# Side-chain substitutions in a minibinder against a restriction endonuclease domain

A protein surface that mixes leucine, methionine and valine with charged and polar residues poses a problem of matching. A binder has to cover the nonpolar groups closely without leaving the polar ones buried and unpaired. Here the surface belonged to a type I restriction enzyme endonuclease domain-containing protein from Fannyhessea vaginae, and the binder was a 66-residue minibinder.

Target sequence: MNLMDLMNLANQMSHEEQRYVLEGFTSDEELSLYDMLFRDNLSKADIKKLKEVVVTLLQKIKNKISEFNHWTDKQQTKASIDNLIRDTLWTELPKCCDEDSISMCRQQIYGYVYTRYRAVA

Starting binder: MSKEDRLVARLKSLLAEYARLKAEYKRRFPGKKPFFANKAQRRFMKRIARVAAKIIMTLVKIVKLQ

A model of the two together, with the target as the first chain:
Amino acid sequence: MNLMDLMNLANQMSHEEQRYVLEGFTSDEELSLYDMLFRDNLSKADIKKLKEVVVTLLQKIKNKISEFNHWTDKQQTKASIDNLIRDTLWTELPKCCDEDSISMCRQQIYGYVYTRYRAVA
Amino acid sequence: MSKEDRLVARLKSLLAEYARLKAEYKRRFPGKKPFFANKAQRRFMKRIARVAAKIIMTLVKIVKLQ
């Protein structure tokens, strides 16, 4: 088997899988959240923390959505998801993030979650 | 053994491990991907992702030798 054959075989991974695995994630969902939170000039330690926050936040969101029937049908349940995102970002993001940046990221993440998971229940 | 030969051997080994893990994952967690992956599924997914990343990094090293 020559080098080209090995490279073709390795490219069986989808383009999306290739990107999220290089960042150390297990899904495109984790990568999407990371991309919304990523900022230039983060230290290696901040990037490591950010990746941990992304994984934890996605798990928390999915757990909370699972508690509800059709979570997008009620303002109270939508607010519960939105507040979960805000509270997690405020408490766990590296201190390099200011209040305006956190508010923007919260809105982006909520929009993604709304669109991606509105049909879950 | 040349540097390229060692990297190609590593790539072959990683591809075999990737195939084994993907087959084992399908055996352990049959059916459609759930909305929420439990802890066991996530650990297994991490194992697969780590091998996949090593494959990509090994390929990059091989390409740089060309």
């Amino acid at each position: 088997m020559n080098l080209m054959d090995l490279m073709n075989l390795a490219n069986q991974m989808s383009h999306e899988e290739q990107r999220y695995v290089l960042e150390g994630f297990t899904s495109d969902e984790e990568l999407s959240l990371y991309d919304m939170l990523f900022r230039d000039n983060l230290s290696k330690a901040d990037i490591k923390k950010l990746k941990e926050v992304v994984v934890t936040l996605l798990q928390k969101i999915k757990n909370k959505i699972s508690e509800f029937n059709h979570w997008t049908d009620k303002q109270q349940t939508k607010a519960s998801i939105d507040n979960l995102i805000r509270d997690t970002l405020w408490t766990e993001l590296p201190k390099c993030c200011d209040e305006d940046s956190i508010s923007m990221c919260r809105q982006q993440i909520y929009g993604y979650v709304y669109t991606r998971y509105r049909a879950v229940a | 053994m040349s540097k390229e030969d060692r990297l190609v051997a590593r790539l072959k080994s990683l591809l075999a491990e990737y195939a084994r893990l993907k087959a084992e994952y399908k055996r352990r967690f049959p059916g459609k991907k759930p909305f929420f992956a439990n802890k066991a599924q996530r650990r297994f997914m991490k194992r697969i992702a780590r091998v996949a990343a090593k494959i990509i990094m090994t390929l990059v090293k091989i390409v740089k030798l060309q």

Every structure and outcome below came from computational prediction, not from an assay. Each variant was compared with the parent sequence, the best design up to that point, and all substitutions were in the binder.

## F35->Y + L59->F

F35 lay in the binder's loop and L59 in its second helix, but the starting design had no reliable placement on the target from which to read contacts. Where both substitutions were made, predicted affinity slipped. The variant also lacked a credible binding mode, leaving the decline unexplained, and it was discarded.

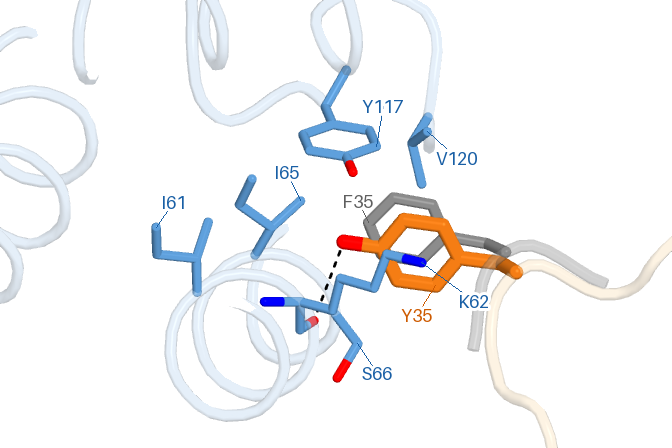
F35->Y is shown near target K62, I65, Y117 and V120, with the old side chain gray, the new one orange and target residues blue. In every panel, a dashed line is a polar contact in that particular model; the text follows the consensus of the predictions, so the two can differ.

## L15->F + F36->R

Neither L15, in the first helix, nor F36, in the loop, had assignable contacts. Predicted affinity following these substitutions turned out much higher, and the variant became the parent sequence. A well-defined complex emerged, with F15 against target L6, L9 and A10. R36 lay along target K62, N63 and S66, hydrogen bonding to the last two. An aromatic ring plausibly suited the nonpolar patch and a hydrogen-bond donor the polar one, although their contributions could not be separated.

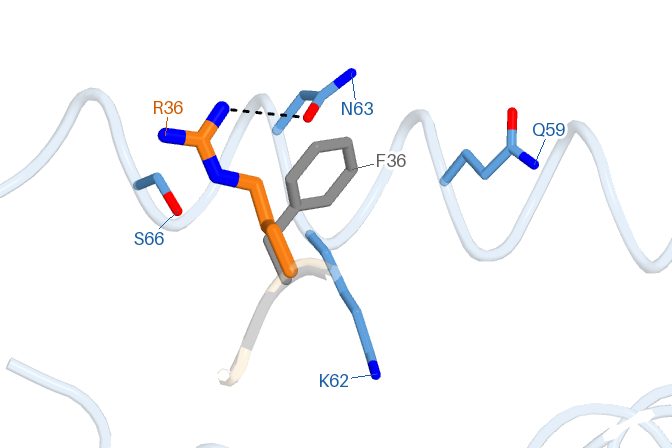
F36->R is shown with target Q59, K62, N63 and S66.

## I55->V

I55, in the second helix, rested on target M13. With valine there, the design was predicted to be a better binder and became the parent sequence. V55 still touched M13, while the first helix rearranged its contacts: V8, L11 and F15 gained target M1, L9 and Q12, respectively, and L11 and K12 left target L6. Removing one carbon may have let the helices settle differently.

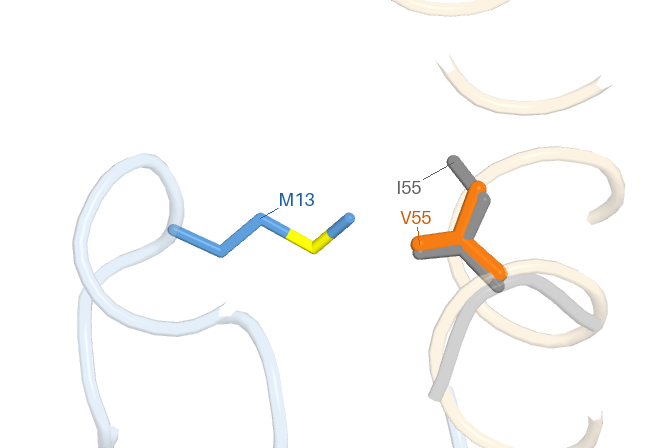
I55->V is shown with target M13.

## L59->V

L59 packed against target L6. Where valine replaced it, modelled affinity fell, and the parent sequence was retained. V59 touched target M7 instead. The shorter, beta-branched side chain probably fitted this nonpolar patch less well.

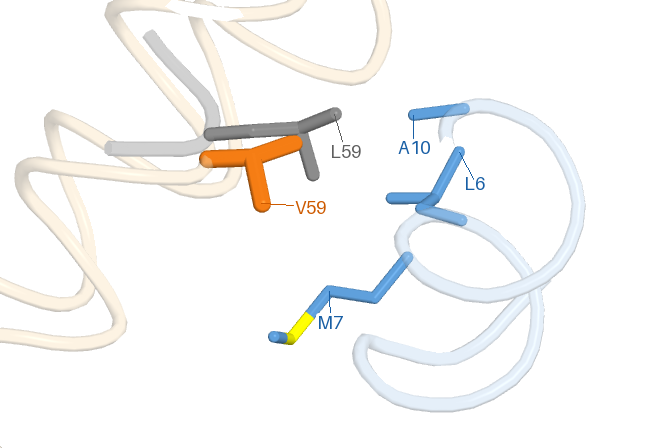
L59->V is shown with target L6, M7 and A10.

## V8->T + A49->V

V8, in the first helix, contacted target M1, and A49, in the second, contacted target V21. Predicted affinity after this pair turned out lower, so it was dropped. V49 reached target V21, G24, F25 and T26, but T8 only grazed M1, and binder A52 lost target M13. Those losses may have outweighed the broader packing at position 49.

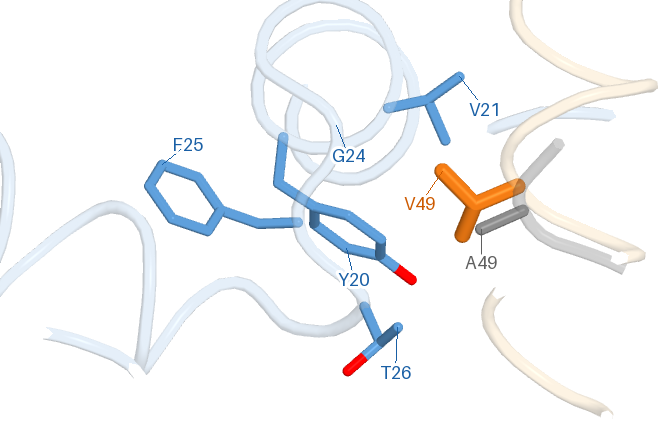
A49->V is shown with target Y20, V21, G24, F25 and T26.

## M45->K

M45, in the second helix, lay against target T26. The lysine variant was predicted to be on par with the parent sequence and was not adopted. K45 kept the contact, suggesting that methionine itself was not required.

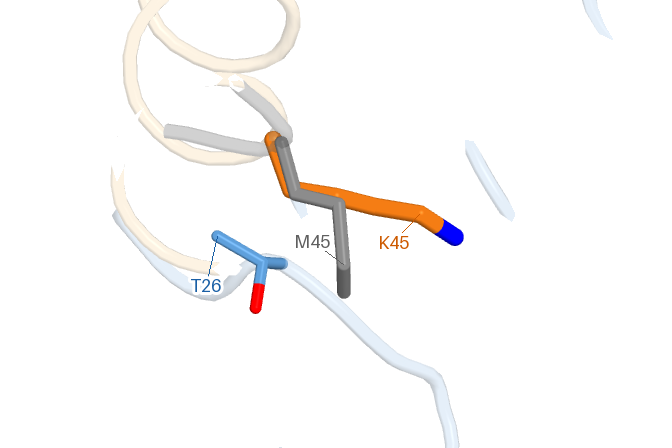
M45->K is shown with target T26.

## A52->L + M57->R

In the second helix, A52 sat against target M13 and V21, while M57 brushed target L22. Where both were replaced, predicted affinity dropped sharply, and the variant was discarded. The new side chains gained no partners, and the first helix lost its contacts with target M1, L9 and Q12. Leucine may have been too bulky for a close approach at position 52, but it was not tested alone.

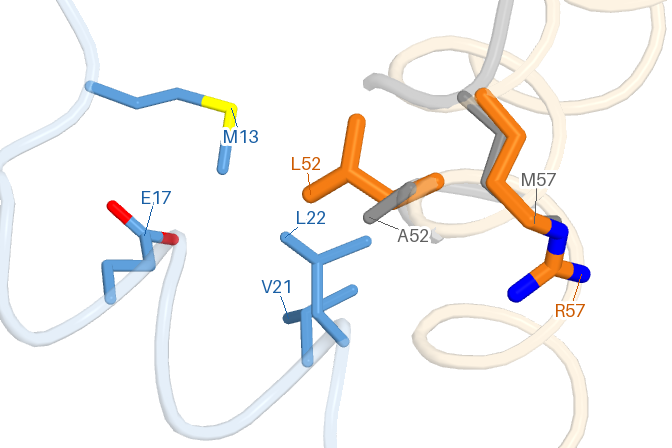
A52->L + M57->R is shown with target M13, E17, V21 and L22.

## A37->V + A49->V + M57->R + V63->K

A49 touched target V21 and M57 grazed L22, whereas A37 in the loop and V63 in the second helix had no persistent partners. Computed affinity following the four substitutions turned out higher, and all entered the parent sequence. V49 covered target V21, G24, F25 and T26, R57 packed against L22, and K63 reached M7, while V37 remained without a partner.

Arginine and lysine can pack through their hydrocarbon stems, which may have helped here. Both V49 and R57 had appeared in poorer variants, showing why a combined result cannot be assigned to each member.

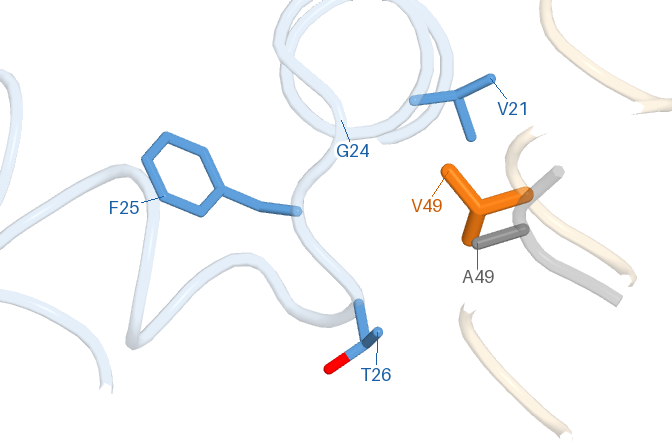
A49->V is shown with target V21, G24, F25 and T26.

## V8->Q + K33->N + M45->I + A52->V

V8, M45 and A52 contacted target L3, T26 and V21, respectively, and loop residue K33 brushed target S27 and E29. This combination was likely a much poorer binder than the parent sequence and was rejected. Q8 hardly reached L3, N33 had no steady partner, I45 kept T26, and V52 added M13. Binder F35 also lost its backbone hydrogen bond to target K62. A disturbed loop or crowding at position 52 could have contributed.

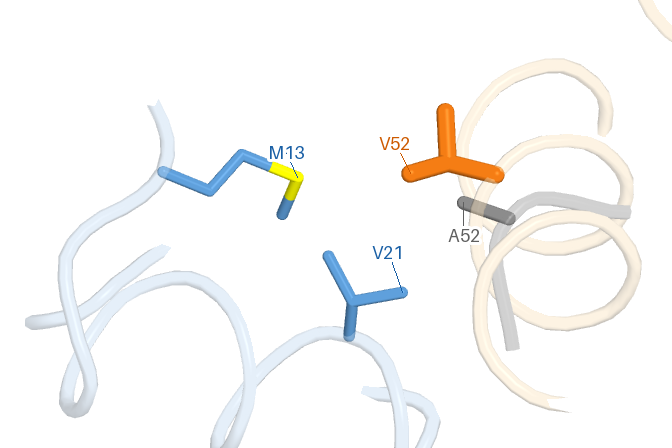
A52->V is shown with target M13 and V21.

## F35->R

F35 packed among target K62, I65, Y117 and V120, and its backbone hydrogen bonded to K62. Where arginine was introduced, predicted affinity fell steeply, so phenylalanine stayed. The complex could no longer be placed reliably. A charged group was probably ill suited to this largely nonpolar pocket beside a lysine.

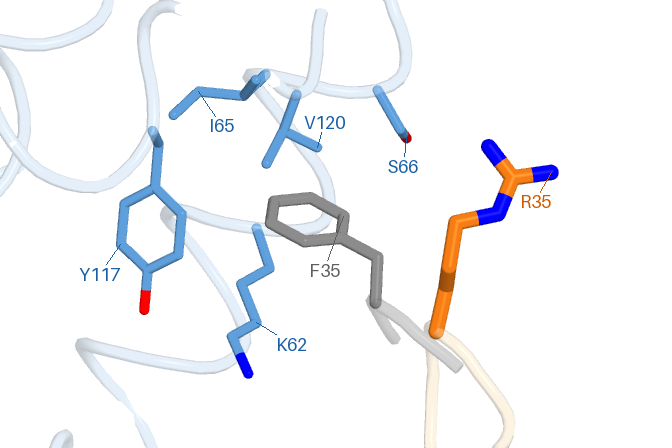
F35->R is shown with target K62, I65, S66, Y117 and V120.

## M45->H

M45 still rested on target T26. Modelled affinity with histidine turned out essentially unchanged, and the parent sequence stood. H45 maintained the contact, and neighboring K46 gained one with target G24. As with lysine, the position appeared tolerant of different chemistry.

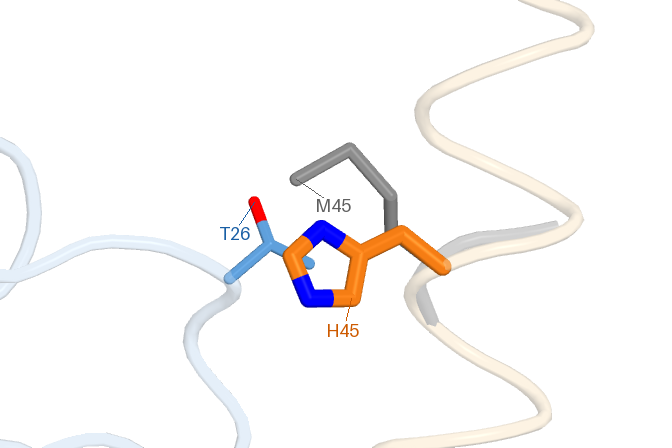
M45->H is shown with target T26.

## V49->F

V49 fitted against target V21, G24, F25 and T26. The phenylalanine variant was predicted to be a poorer binder and was set aside. F49 gained target Y20 but gave up G24 and F25, while binder A52 and I56 both lost V21. The ring probably held the second helix away from the surface.

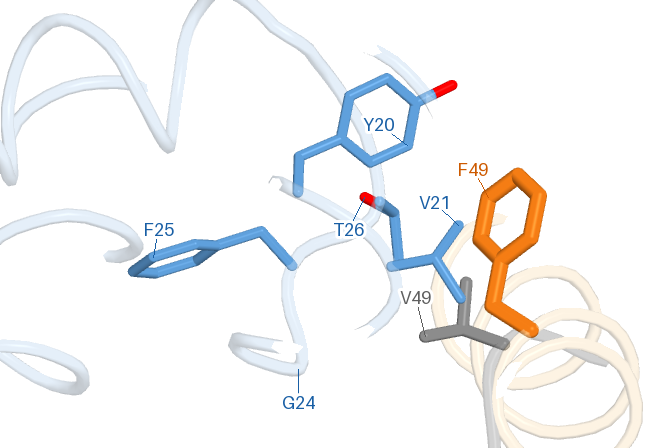
V49->F is shown with target Y20, V21, G24, F25 and T26.

## F35->L + I56->F

F35 occupied the pocket around target I65 and Y117, and I56, in the second helix, contacted target M13, Q18, V21 and L22. Where both were changed, computed affinity plunged, and the variant was discarded. No dependable binding mode remained. Leucine may have underfilled one site, or phenylalanine overfilled the other.

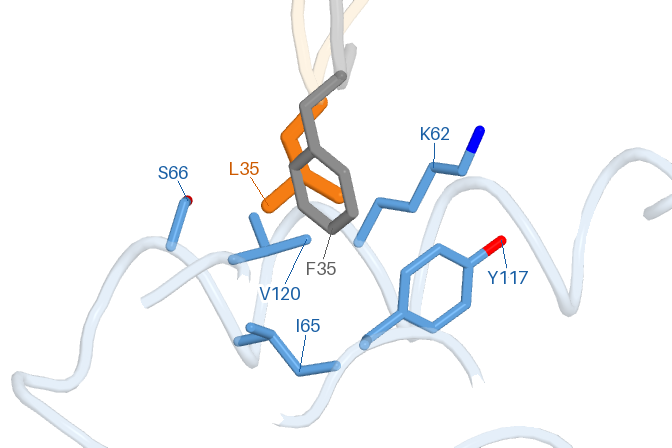
F35->L is shown with target K62, I65, S66, Y117 and V120.

## V49->I + A52->Q

V49 and A52 both touched target V21, with V49 also covering G24, F25 and T26. Predicted affinity following this pair turned out far lower, and neither substitution was kept. Again the binder had no reliable placement. Both side chains had grown on the same helical face, making crowding a plausible cause.

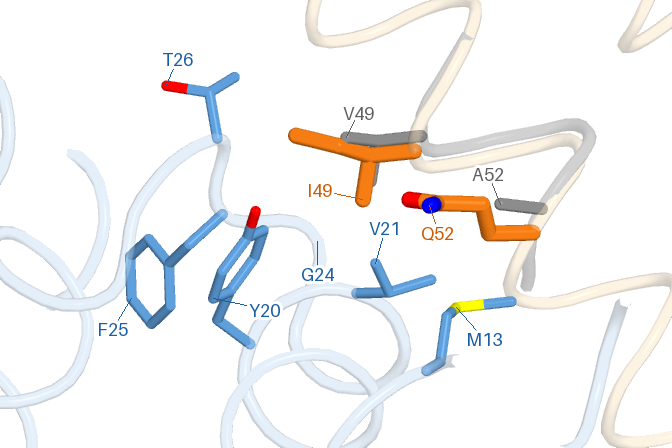
V49->I + A52->Q is laid onto the parent's pose, with target M13, V21, G24, F25 and T26.

## V8->I + L11->V + R42->A + L59->A

In the first helix, V8 touched target L3 and L11 touched L6. In the second, R42 contacted target T26 and V55 and formed a salt bridge with E30, while L59 covered M7 and A10. The variant was likely a far poorer binder and was rejected. The binder shifted on the target, neither alanine held a contact, and I8 only grazed M1, although V11 kept L6. Losing the salt bridge and the leucine packing together probably contributed.

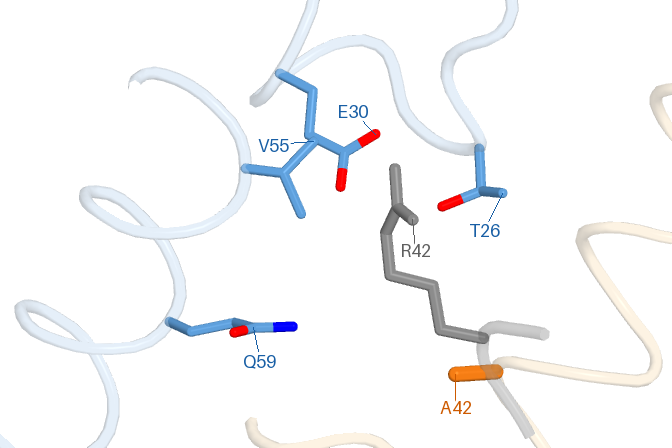
R42->A is shown with target T26, E30, V55 and Q59.

## R42->H + A53->L

R42 paired with target E30, and A53, in the second helix, touched target V21. Where these substitutions were made, predicted affinity declined, and the parent sequence was kept. H42 hydrogen bonded to E30 in place of the salt bridge, and L53 added target L22. Binder F15, K46 and L59 each lost an interaction, perhaps because added bulk at position 53 altered the fit.

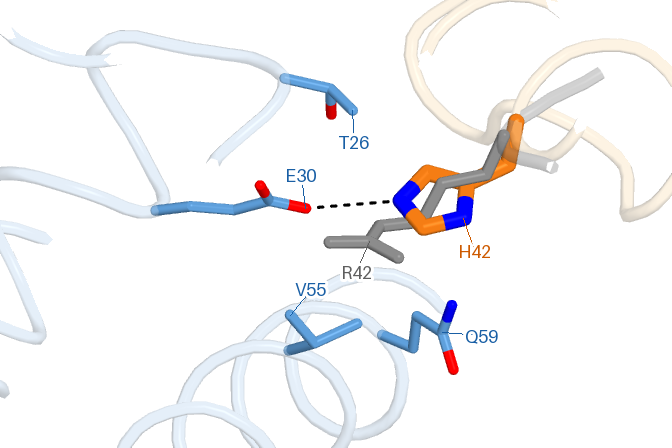
R42->H is shown with target T26, E30, V55 and Q59.

## F35->M

The F35 ring lay among target K62, I65, Y117 and V120. Modelled affinity with methionine turned out much lower, so it was not adopted. M35 kept all those partners and the backbone hydrogen bond, but binder R36 lost its hydrogen bond to target S66, and K46 lost G24 and T26. Hydrophobicity alone seemed insufficient, and the rigid, flat ring may have been needed to position the loop.

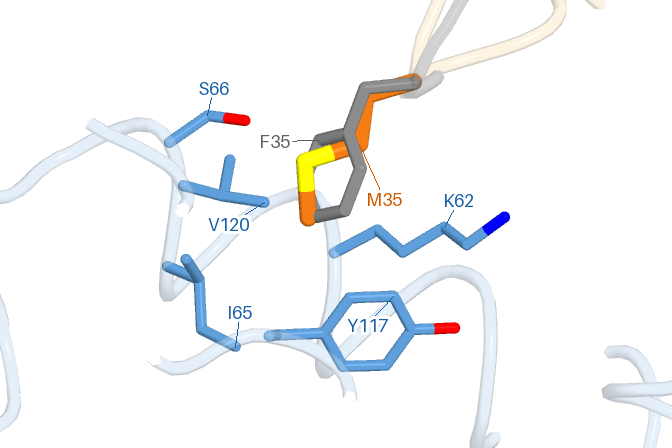
F35->M is shown with target K62, I65, S66, Y117 and V120.

## K12->L + R42->H

K12, in the first helix, packed against target L6, and R42 formed the salt bridge to target E30. This variant was predicted to bind about as well as the parent sequence, which was retained. L12 kept L6, and H42 hydrogen bonded to both T26 and E30. These bonds may have stood in for the salt bridge, although L12 could also have offset a loss.

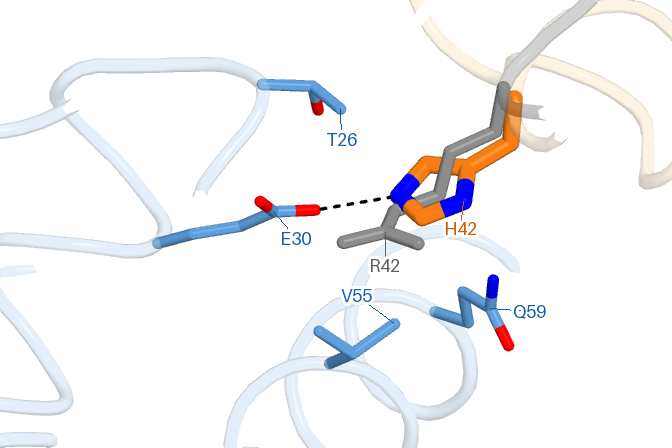
R42->H is shown with target T26, E30, V55 and Q59.

## L11->F + R36->K

L11 touched target L6, while R36 lay along target K62, N63 and S66 and hydrogen bonded to the last two. Where both substitutions were made, predicted affinity climbed, and they were carried forward. F11 covered target L6 and L9, and K36 kept the same packing partners but bonded only to N63. Binder Y18 gained packing against target M13 and a hydrogen bond to E17, while K12 and F15 left L6. A better-seated first helix was a plausible explanation, though neither substitution was isolated.

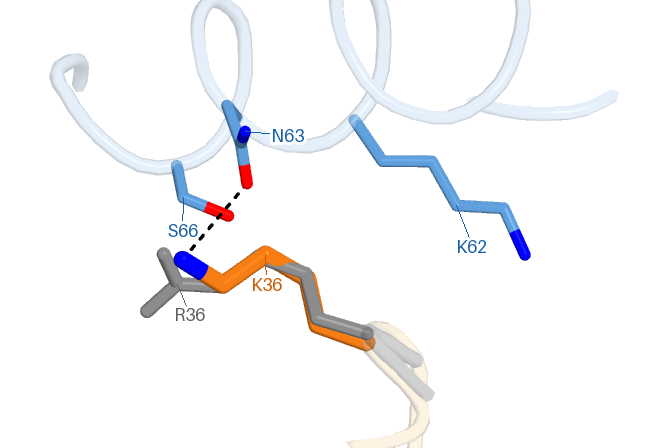
R36->K is shown with target K62, N63 and S66.

## What the target wants from a binder

That last variant was the best overall, with a confidently modelled interface and far stronger predicted binding than the starting design.

Final binder: MSKEDRLVARFKSLFAEYARLKAEYKRRFPGKKPFKVNKAQRRFMKRIVRVAAKVIRTLVKIKKLQ

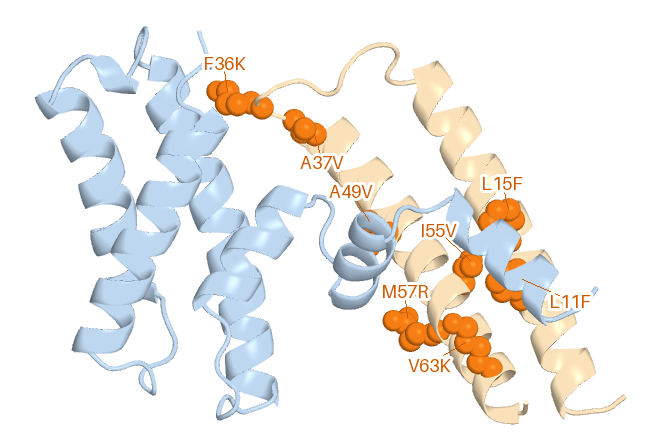
The final complex is shown with the target pale blue, the binder pale orange and side chains that differ from the start as orange spheres.

In the binder's loop, the predictions favored phenylalanine at position 35, against target K62, I65, Y117 and V120. Arginine and methionine each fared much worse there, and leucine and tyrosine appeared only in poorer combinations. Beside it, a long hydrogen-bond donor, lysine or arginine, suited position 36 opposite target N63.

In the first helix, the favored design placed aromatic residues at 11, 15 and 18, over target L6, L9 and M13. In the second, the predictions favored compact side chains facing target M13 and V21: valine at 49 and 55 and alanine at 52, with I56 alongside. Leucine at 59 covered target L6 and M7. At the polar margin, binder K33 and R42 paired with target E29 and E30, while position 45 accepted methionine, lysine or histidine.

The changes to avoid were replacing F35, shortening L59 and adding bulk at 49 beyond valine. Every variant that enlarged A52 was also predicted to bind far worse, although each carried other substitutions.